Researcher: How does an antibody grip a helical surface where aromatic rings sit among acidic and basic side chains? The target is an RxLR effector protein from Phytophthora parasitica.

Target: MVKKGKATVSTKVRDMVLWKEYQKTIGKKFTDLQITEAWLRDGRTLDDVFDRWIRLDKSPKQAAKNLVAYGTTPGQLYNVLRNRNMNLREMRPIWQSVGMSDSQLRTIRLKLQG

Starting Fv: VH: EVQLQESGPGLVQPSQSLSITCTVSGFSLTKPWMHWVRQSPGKGLEWLGVIGGFGLESYNAAFISRLSISKDNSKSQVFFKMNSLQTNDTAIYFCVREQILNSYHRYWGQGTLVTVSA VL: DVLMTQTPLSLPVSLGDQASISCRSSQTLSSSDRVNNLEWYLQKPGQSPKLLIYKVSNRFSGVPDRFSGSGSGTDFTLKISRVEAADLGVYYCFQFLFLRGTFGGGTKLEIK

Here is the predicted structure of the unmutated complex.
């Protein structure tokens, strides 16, 4: 499990710079789902967006939920979690929280290990 | 089959407002990003704004004070409204579908000509 | 605000020639933490624009291999190794940084 730590002030400011300027320009606050889709369209990777939510003090479950709501596939989510060096014990609670089954996880692991 | 069709007024007088409706079929508006682009002989292609799957709006800075984009997912319609038209707003206006994950297909409407003339 | 300056405005060629079209942005489109989403489009008369190249150098499905894109930072190039009649039309580059898009001014590829 990626341990939640206190992000530095400069790290949190960097992650939110786009949103502060954007909300000022548009005059509206954005939801987490709107922020997620905007980061992805801005060319950021699923890995980067996941990490940004973690640095902004969201849980791994919430970060995964934000990605899946926009249509991240089970294989894509598996790769995001694997790229964070999560083992099966760490992945499973996150995986289940977004409504994906243990059998899906096993199938995807076998396919992607290949 | 994916289709997009713009419906607009054709002719508008200066200072009036423009409303265009993009009616879509063959897909749901809940996820794709729907862009508005115009094309004029003097300026070529000009990006105007977008509405995202979850309703995020973004606008070209030159148009943000007079342009709004909205949609009704249940009616499969995207709405474009621009105030204070002038003659240099004469253009063909397009709606464009973009899906930002797992596809690079772009689907353009045929465009609707809007002429701004006294 | 990102400006996209495209050159040349008109590019007369003979069939079989190599063609090269340049696009320059007013600020870098490259970053270590995001994918560069610079795109190239071709618009033929009476048609909507068609995507040719995405993410700087990736050919869209069905685009012939005589088209190639390259570049980084502020400078990007589309090359056509052997121009065919089907390649004639107006070419546009497009960027979408910070959720605001900008097209280049266009390059008309035409017969001498």
């Amino acid at each position: 499990m990626v341990k939640k730590g206190k992000a530095t002030v400069s790290t949190k400011v960097r992650d939110m710079v786009l949103w502060k300027e954007y909300q000022k320009t548009i005059g509206k606050k954005f939801t987490d789902l709107q922020i997620t889709e905007a980061w992805l369209r801005d060319g950021r990777t699923l890995d980067d967006v996941f990490d940004r939510w973690i640095r902004l003090d969201k849980s791994p479950k919430q970060a995964a939920k934000n990605l899946v709501a926009y249509g991240t596939t089970p294989g894509q989510l598996y790769n995001v979690l694997r790229n964070r060096n999560m083992n099966l014990r760490e992945m499973r609670p996150i995986w289940q929280s977004v409504g994906m089954s243990d059998s899906q996880l096993r199938t995807i692991r076998l396919k992607l290990q290949g | 089959e994916v289709q997009l069709q713009e419906s607009g007024p054709g002719l508008v007088q200066p200072s009036q407002s423009l409303s265009i409706t993009c009616t879509v079929s063959g897909f749901s508006l809940t996820k794709p990003w729907m862009h508005w682009v115009r094309q004029s002989p003097g300026k070529g292609l000009e990006w105007l704004g977008v509405i995202g799957g979850f309703g995020l709006e973004s606008y070209n800075a030159a148009f943000i004070s007079r342009l709004s984009i909205s949609k009704d997912n249940s009616k499969s319609q995207v709405f474009f409204k621009m105030n204070s038209l002038q003659t240099n707003d004469t253009a063909i206006y397009f709606c464009v579908r973009e899906q930002i994950l797992n596809s690079y297909h772009r689907y353009w409407g045929q465009g609707t000509l809007v002429t701004v003339s006294a | 605000d990102v400006l996209m300056t495209q050159t040349p405005l008109s590019l007369p060629v003979s069939l079989g020639d190599q063609a090269s079209i340049s696009c320059r942005s007013s600020q870098t489109l490259s970053s270590s933490d995001r994918v560069n989403n610079l795109e190239w489009y071709l618009q033929k008369p009476g048609q909507s624009p068609k995507l040719l190249i995405y993410k700087v150098s990736n050919r869209f499905s069905g685009v012939p291999d005589r088209f190639s894109g390259s570049g980084s930072g502020t400078d990007f190039t589309l090359k056509i190794s052997r121009v065919e009649a089907a390649d004639l039309g107006v070419y546009y580059c497009f960027q979408f940084l910070f959720l605001r898009g900008t097209f280049g001014g266009g390059t008309k590829l035409e017969i001498k």

Modeller: It has to cover the rings while giving buried charges partners. Every structure and binding outcome here is computed, not measured. Numbering runs sequentially along each chain; binder residues carry VH or VL, and the rest are the target's.

Researcher: In VL, does valine in place of Phe94, tryptophan in place of Phe96 and proline in place of Phe98 tighten or loosen binding?

Modeller: Binding is predicted to loosen, so the starting design stays. VL Trp96 loses the packing on Arg41. VL Pro98 rests against Asp42 but gives up Leu18 and the backbone hydrogen bond to Asp42, possibly because proline has no amide hydrogen.

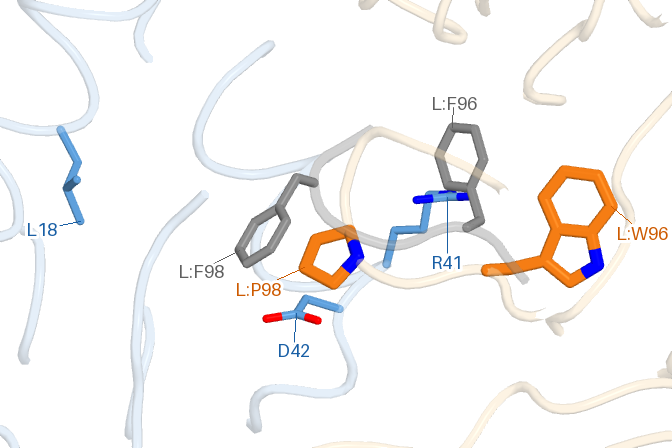
VL Pro98 and Trp96 near Leu18, Arg41 and Asp42, with old side chains gray, new ones orange and target residues blue. In every panel, a dashed line is a polar contact in that particular model; the discussion ignores those that don't recur across predictions.

Researcher: Does a candidate with tyrosine in place of VH Phe54, leucine in place of VH Gly55, isoleucine in place of VL Val35 and histidine in place of VL Asn37 outperform the start?

Modeller: It underperforms in the predictions. VH Tyr54 and VL His37 add hydrogen bonds to the backbones of Ala69 and Asp42, but VL Ile35 loses the backbone bond to Gly43, and bonds to Tyr70 and Gln76 disappear.

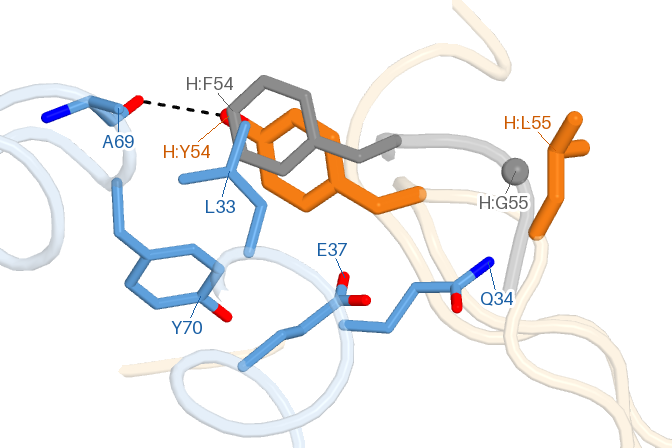
VH Tyr54 and Leu55 near Gln34, Glu37 and Ala69.

Researcher: Is it bad news to put phenylalanine in place of VH Lys31, glutamate in place of VH Leu56, tryptophan in place of VH Leu101 and asparagine in place of VL Phe96?

Modeller: Yes, predicted binding suffers badly, and no reliable pose emerges. Polar groups replace side chains that packed on Trp19, Phe30 and Arg41, which may contribute.

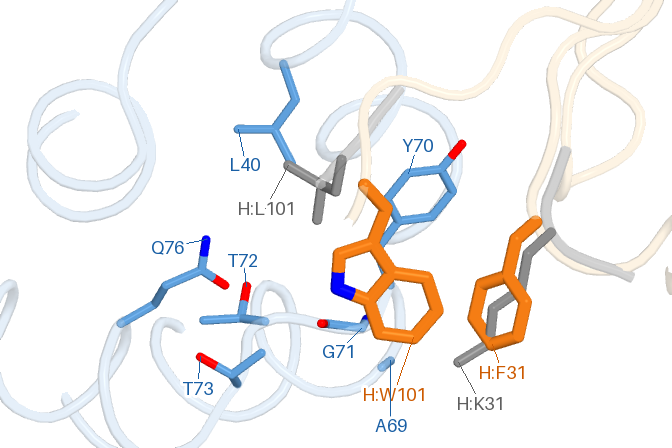
VH Trp101 and Phe31 overlaid on the earlier pose, near Leu40 and Tyr70.

Researcher: Does binding improve with asparagine in place of VH Phe54, tyrosine in place of VH Gly55, valine in place of VH Leu56 and arginine in place of VL Phe98?

Modeller: It is expected to decline, with the pose uncertain. Shrinking VH Phe54 and VH Leu56 plausibly uncovers Leu33, Tyr70 and Phe30.

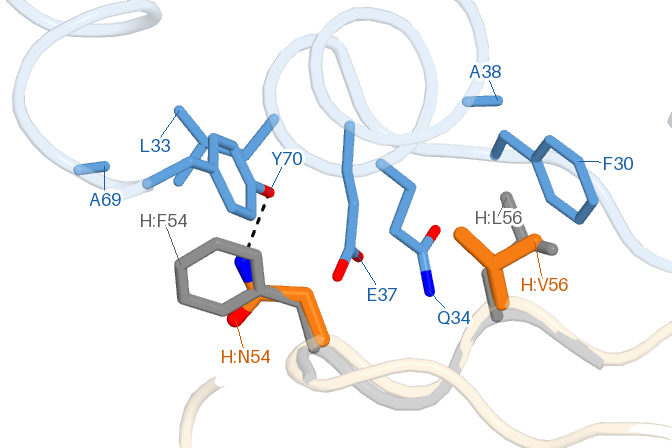
VH Asn54 and Val56 near Phe30, Leu33 and Tyr70.

Researcher: Is binding tighter or looser with leucine in place of VH Gly52, leucine in place of VH Ile100 and glutamate in place of VL Leu99?

Modeller: Much looser, by prediction, with no dependable pose. VL Leu99 lay against Trp19 and Ala38, and a carboxylate there might be repelled by nearby Asp42.

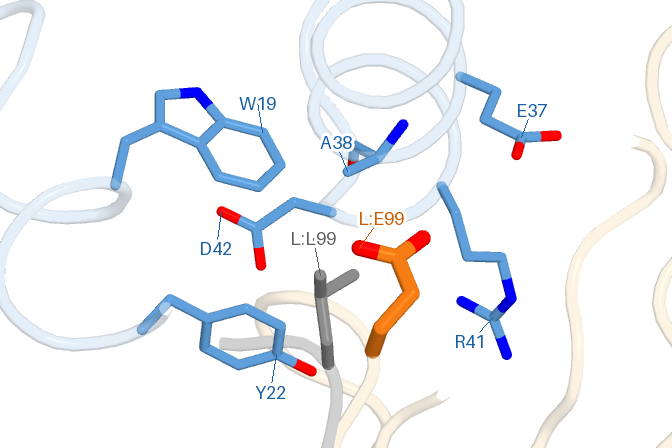
VL Glu99 overlaid on the earlier pose, near Trp19, Ala38 and Asp42.

Researcher: Does phenylalanine in place of VH Leu101, histidine in place of VH Asn102 and arginine in place of VL Phe98 outperform the start?

Modeller: Yes, in the model, making this the best design so far. The contacts hardly explain it: VH Phe101 only grazes Tyr70, VH His102 drops the bond to Gln76, and VL Arg98 leaves Leu18 while keeping its backbone bond to Asp42. VL Leu99 does gain packing on Arg41 and Asp42.

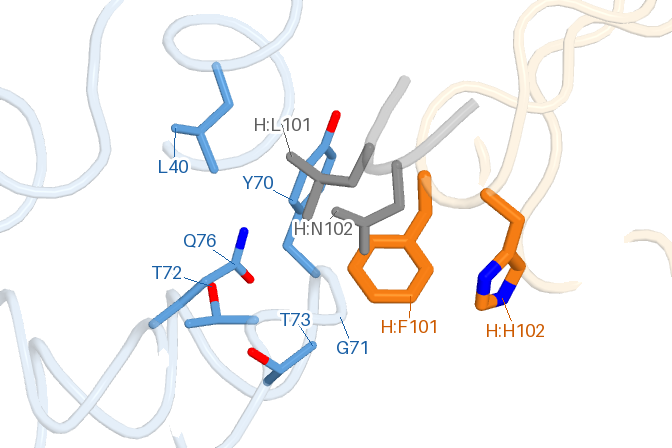
VH Phe101 and His102 near Leu40, Tyr70 and Gln76.

Researcher: Building on that, is phenylalanine in place of VH Leu56 bad news?

Modeller: It's good news: predicted binding rises, and the mutation is carried forward. The ring keeps leucine's contacts with Trp19, Phe30 and Gln34 and also reaches Tyr22, Glu37 and Ala38, apparently filling this aromatic pocket better. The loop gains backbone hydrogen bonds to Glu37, though it loses some bonding to Tyr22.

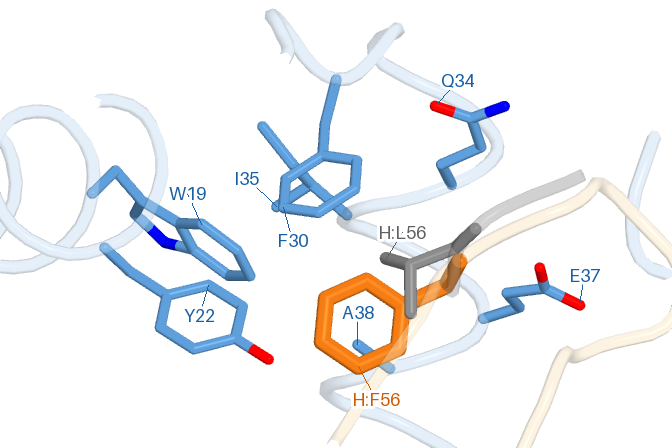
VH Phe56 among Trp19, Tyr22, Phe30 and Glu37.

Researcher: Does methionine in place of VL Leu97 improve binding?

Modeller: Computed binding is on a par, so leucine stays. Either residue only brushes Asp42.

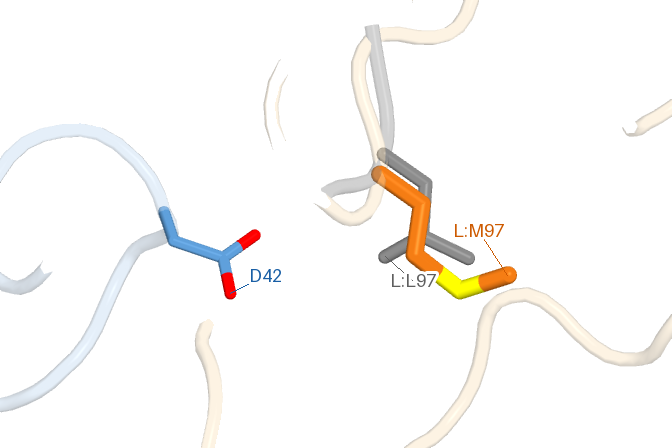
VL Met97 beside Asp42.

Researcher: In VH, does phenylalanine in place of Trp33, leucine in place of Phe56 and leucine in place of Glu57 tighten or loosen binding?

Modeller: It is predicted to loosen greatly. VH Leu56 falls short of Trp19 and Tyr22, VH Leu57 cannot keep the salt bridge to Lys28, and VH Phe33 leaves Ala38. Their separate costs are unknown.

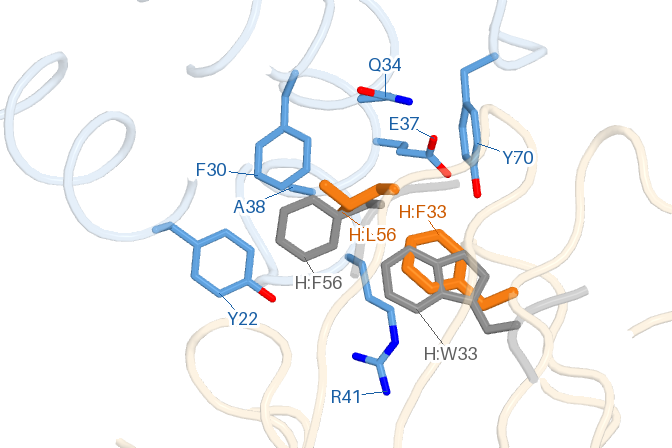
VH Leu56 and Phe33 near Tyr22, Phe30, Glu37 and Arg41.

Researcher: Also in VH, does lysine in place of Trp33, serine in place of Phe56, tyrosine in place of Glu57 and tyrosine in place of Ile100 outperform the best design so far?

Modeller: It falls far behind in the predictions, without a trustworthy pose. Serine presumably leaves the aromatic pocket empty, while lysine brings positive charge toward Arg41.

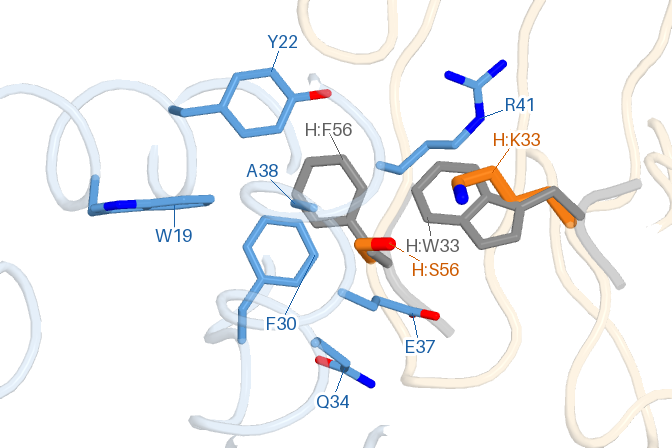
VH Ser56 and Lys33 overlaid on the earlier pose, near Trp19, Phe30 and Arg41.

Researcher: Does binding suffer with phenylalanine in place of VH Trp33, tyrosine in place of VL Phe96, leucine in place of VL Arg98 and histidine in place of VL Leu99?

Modeller: No, modelled binding rises, and this becomes the best design so far. VL Tyr96 extends its packing from Arg41 to Asp42. VL His99 trades Arg41 for Trp19 and joins VL Leu98 in backbone bonding to Asp42. The credit can't be divided, but VH Phe33, still against Glu37 and Arg41, is evidently tolerable.

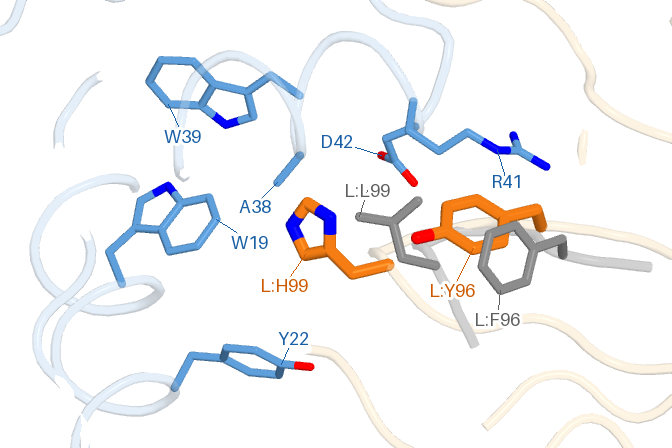
VL His99 and Tyr96 near Trp19, Arg41 and Asp42.

Researcher: Is methionine in place of VH Phe56 an improvement?

Modeller: No, predicted binding declines sharply. Methionine keeps Gln34, Glu37 and Ala38 but loses Trp19, Tyr22 and Phe30. Since nothing else is mutated, this suggests that ring-to-ring packing matters, beyond simple hydrophobicity.

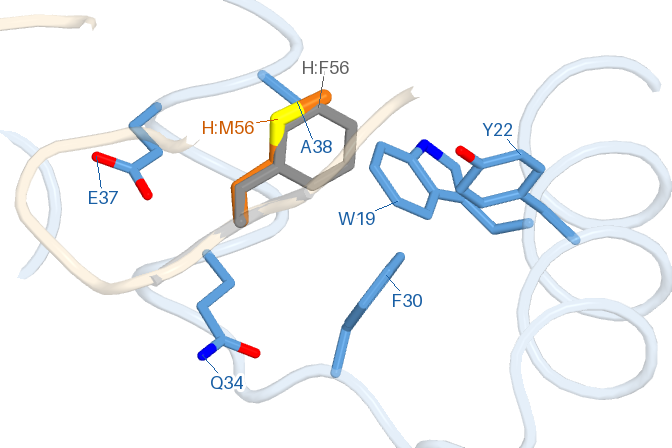
VH Met56 near Trp19, Tyr22 and Phe30.

Researcher: Is binding tighter or looser with asparagine in place of VH Ser58, glutamate in place of VL Asp33 and glycine in place of VL His99?

Modeller: Looser, the model predicts. VL Glu33 keeps the Arg44 salt bridge and adds a backbone bond to Thr45, but VH Asn58 loses the hydrogen bond to Tyr22, and VL Gly99 abandons Trp19 and Ala38.

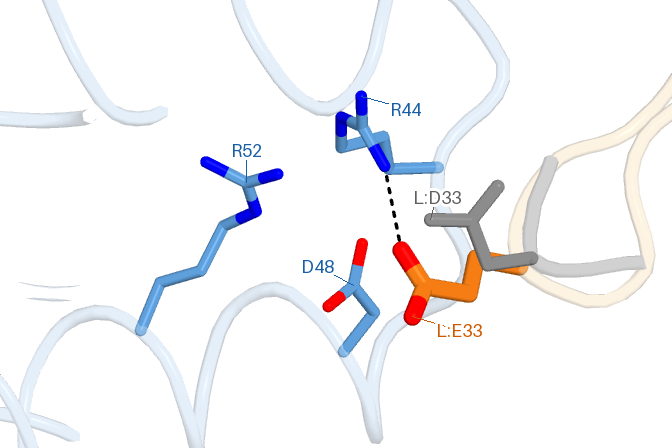
VL Glu33 near Arg44, Asp48 and Arg52.

Researcher: Does tyrosine in place of VH Phe54, asparagine in place of VH Gly55 and tyrosine in place of VL Arg34 outperform the best design so far?

Modeller: It is expected to underperform badly. VH Tyr54 again bonds to Ala69, and VH Asn55 adds a backbone bond to Gln34. VL Tyr34 removes a like charge beside Arg44, yet loses its packing on Gly43 and Arg44, and VL Asp33's salt bridge goes too.

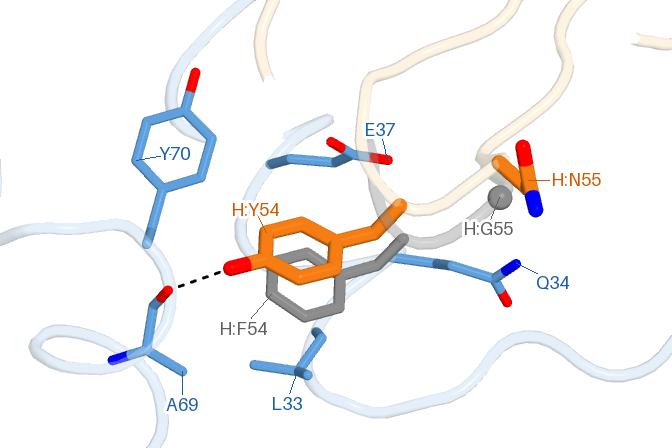
VH Tyr54 and Asn55 near Gln34, Glu37 and Ala69.

Researcher: In VH, is glutamate in place of Gly53, leucine in place of Phe54, tryptophan in place of Phe56 and leucine in place of Glu57 bad news?

Modeller: Yes, computed binding suffers heavily, and the pose is unresolved. An acid arrives where the backbone bonded to Glu37, and Lys28 loses its partner, so tryptophan alone can't be blamed.

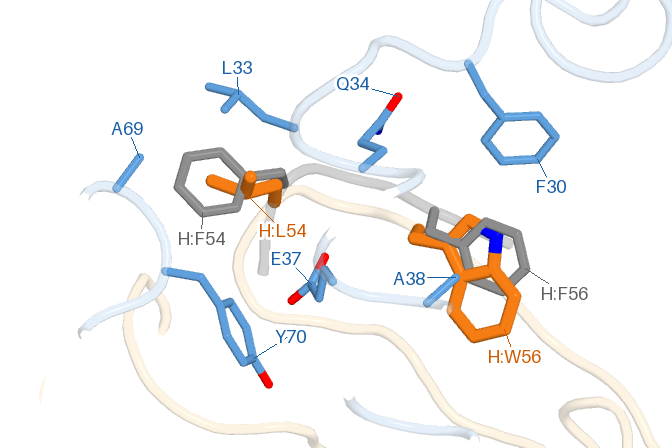
VH Trp56 and Leu54 near Phe30, Glu37 and Tyr70.

Researcher: Does binding improve with leucine in place of VH Phe101, asparagine in place of VL Asp33, glycine in place of VL Arg34 and tyrosine in place of VL Asn37?

Modeller: It is predicted to drop steeply. VL Tyr37 touches Gly43, but its loop loses the Arg44 salt bridge and backbone bonds to Gly43 and Arg41. VH Leu101 also gives up the packing that phenylalanine by now has on Leu40 and Tyr70.

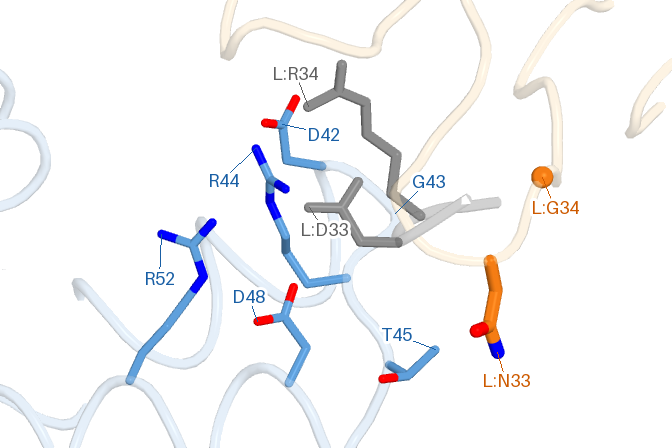
VL Asn33 and Gly34 near Gly43, Arg44 and Asp48.

Researcher: Which design is best overall?

Modeller: The one that gains VH Phe33, Phe56, Phe101 and His102 with VL Tyr96, Leu98 and His99. It has a confidently modelled interface and is predicted to bind far better than the start.

Final Fv: VH: EVQLQESGPGLVQPSQSLSITCTVSGFSLTKPFMHWVRQSPGKGLEWLGVIGGFGFESYNAAFISRLSISKDNSKSQVFFKMNSLQTNDTAIYFCVREQIFHSYHRYWGQGTLVTVSA VL: DVLMTQTPLSLPVSLGDQASISCRSSQTLSSSDRVNNLEWYLQKPGQSPKLLIYKVSNRFSGVPDRFSGSGSGTDFTLKISRVEAADLGVYYCFQYLLHRGTFGGGTKLEIK

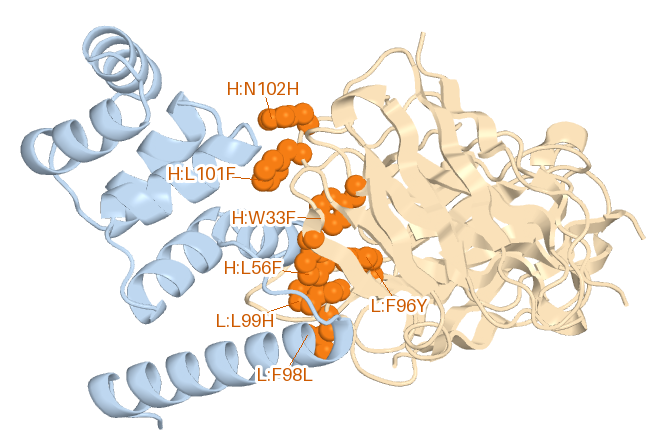
The final complex, target pale blue and binder pale orange, with side chains that differ from the start as orange spheres.

Researcher: What does this target want from a binder?

Modeller: Most clearly, the predictions favor phenylalanine at VH 56, against Trp19, Tyr22 and Phe30; leucine and methionine each do worse there.

The remaining evidence comes from combined mutations. It favors rings at VH 54 and 101 around Tyr70, at VH 33 and VL 96 against Arg41, and histidine at VL 99 by Trp19. Acids at VH 57, VH 98 and VL 33 pair with Lys28, Arg41 and Arg44, while backbone bonds hold Glu37, Asp42 and Gly43.

The predictions argue against shrinking the packing side chains, removing those salt bridges, or replacing the VH glycines beside Glu37. An added hydrogen bond is no guarantee of better predicted binding when established contacts go.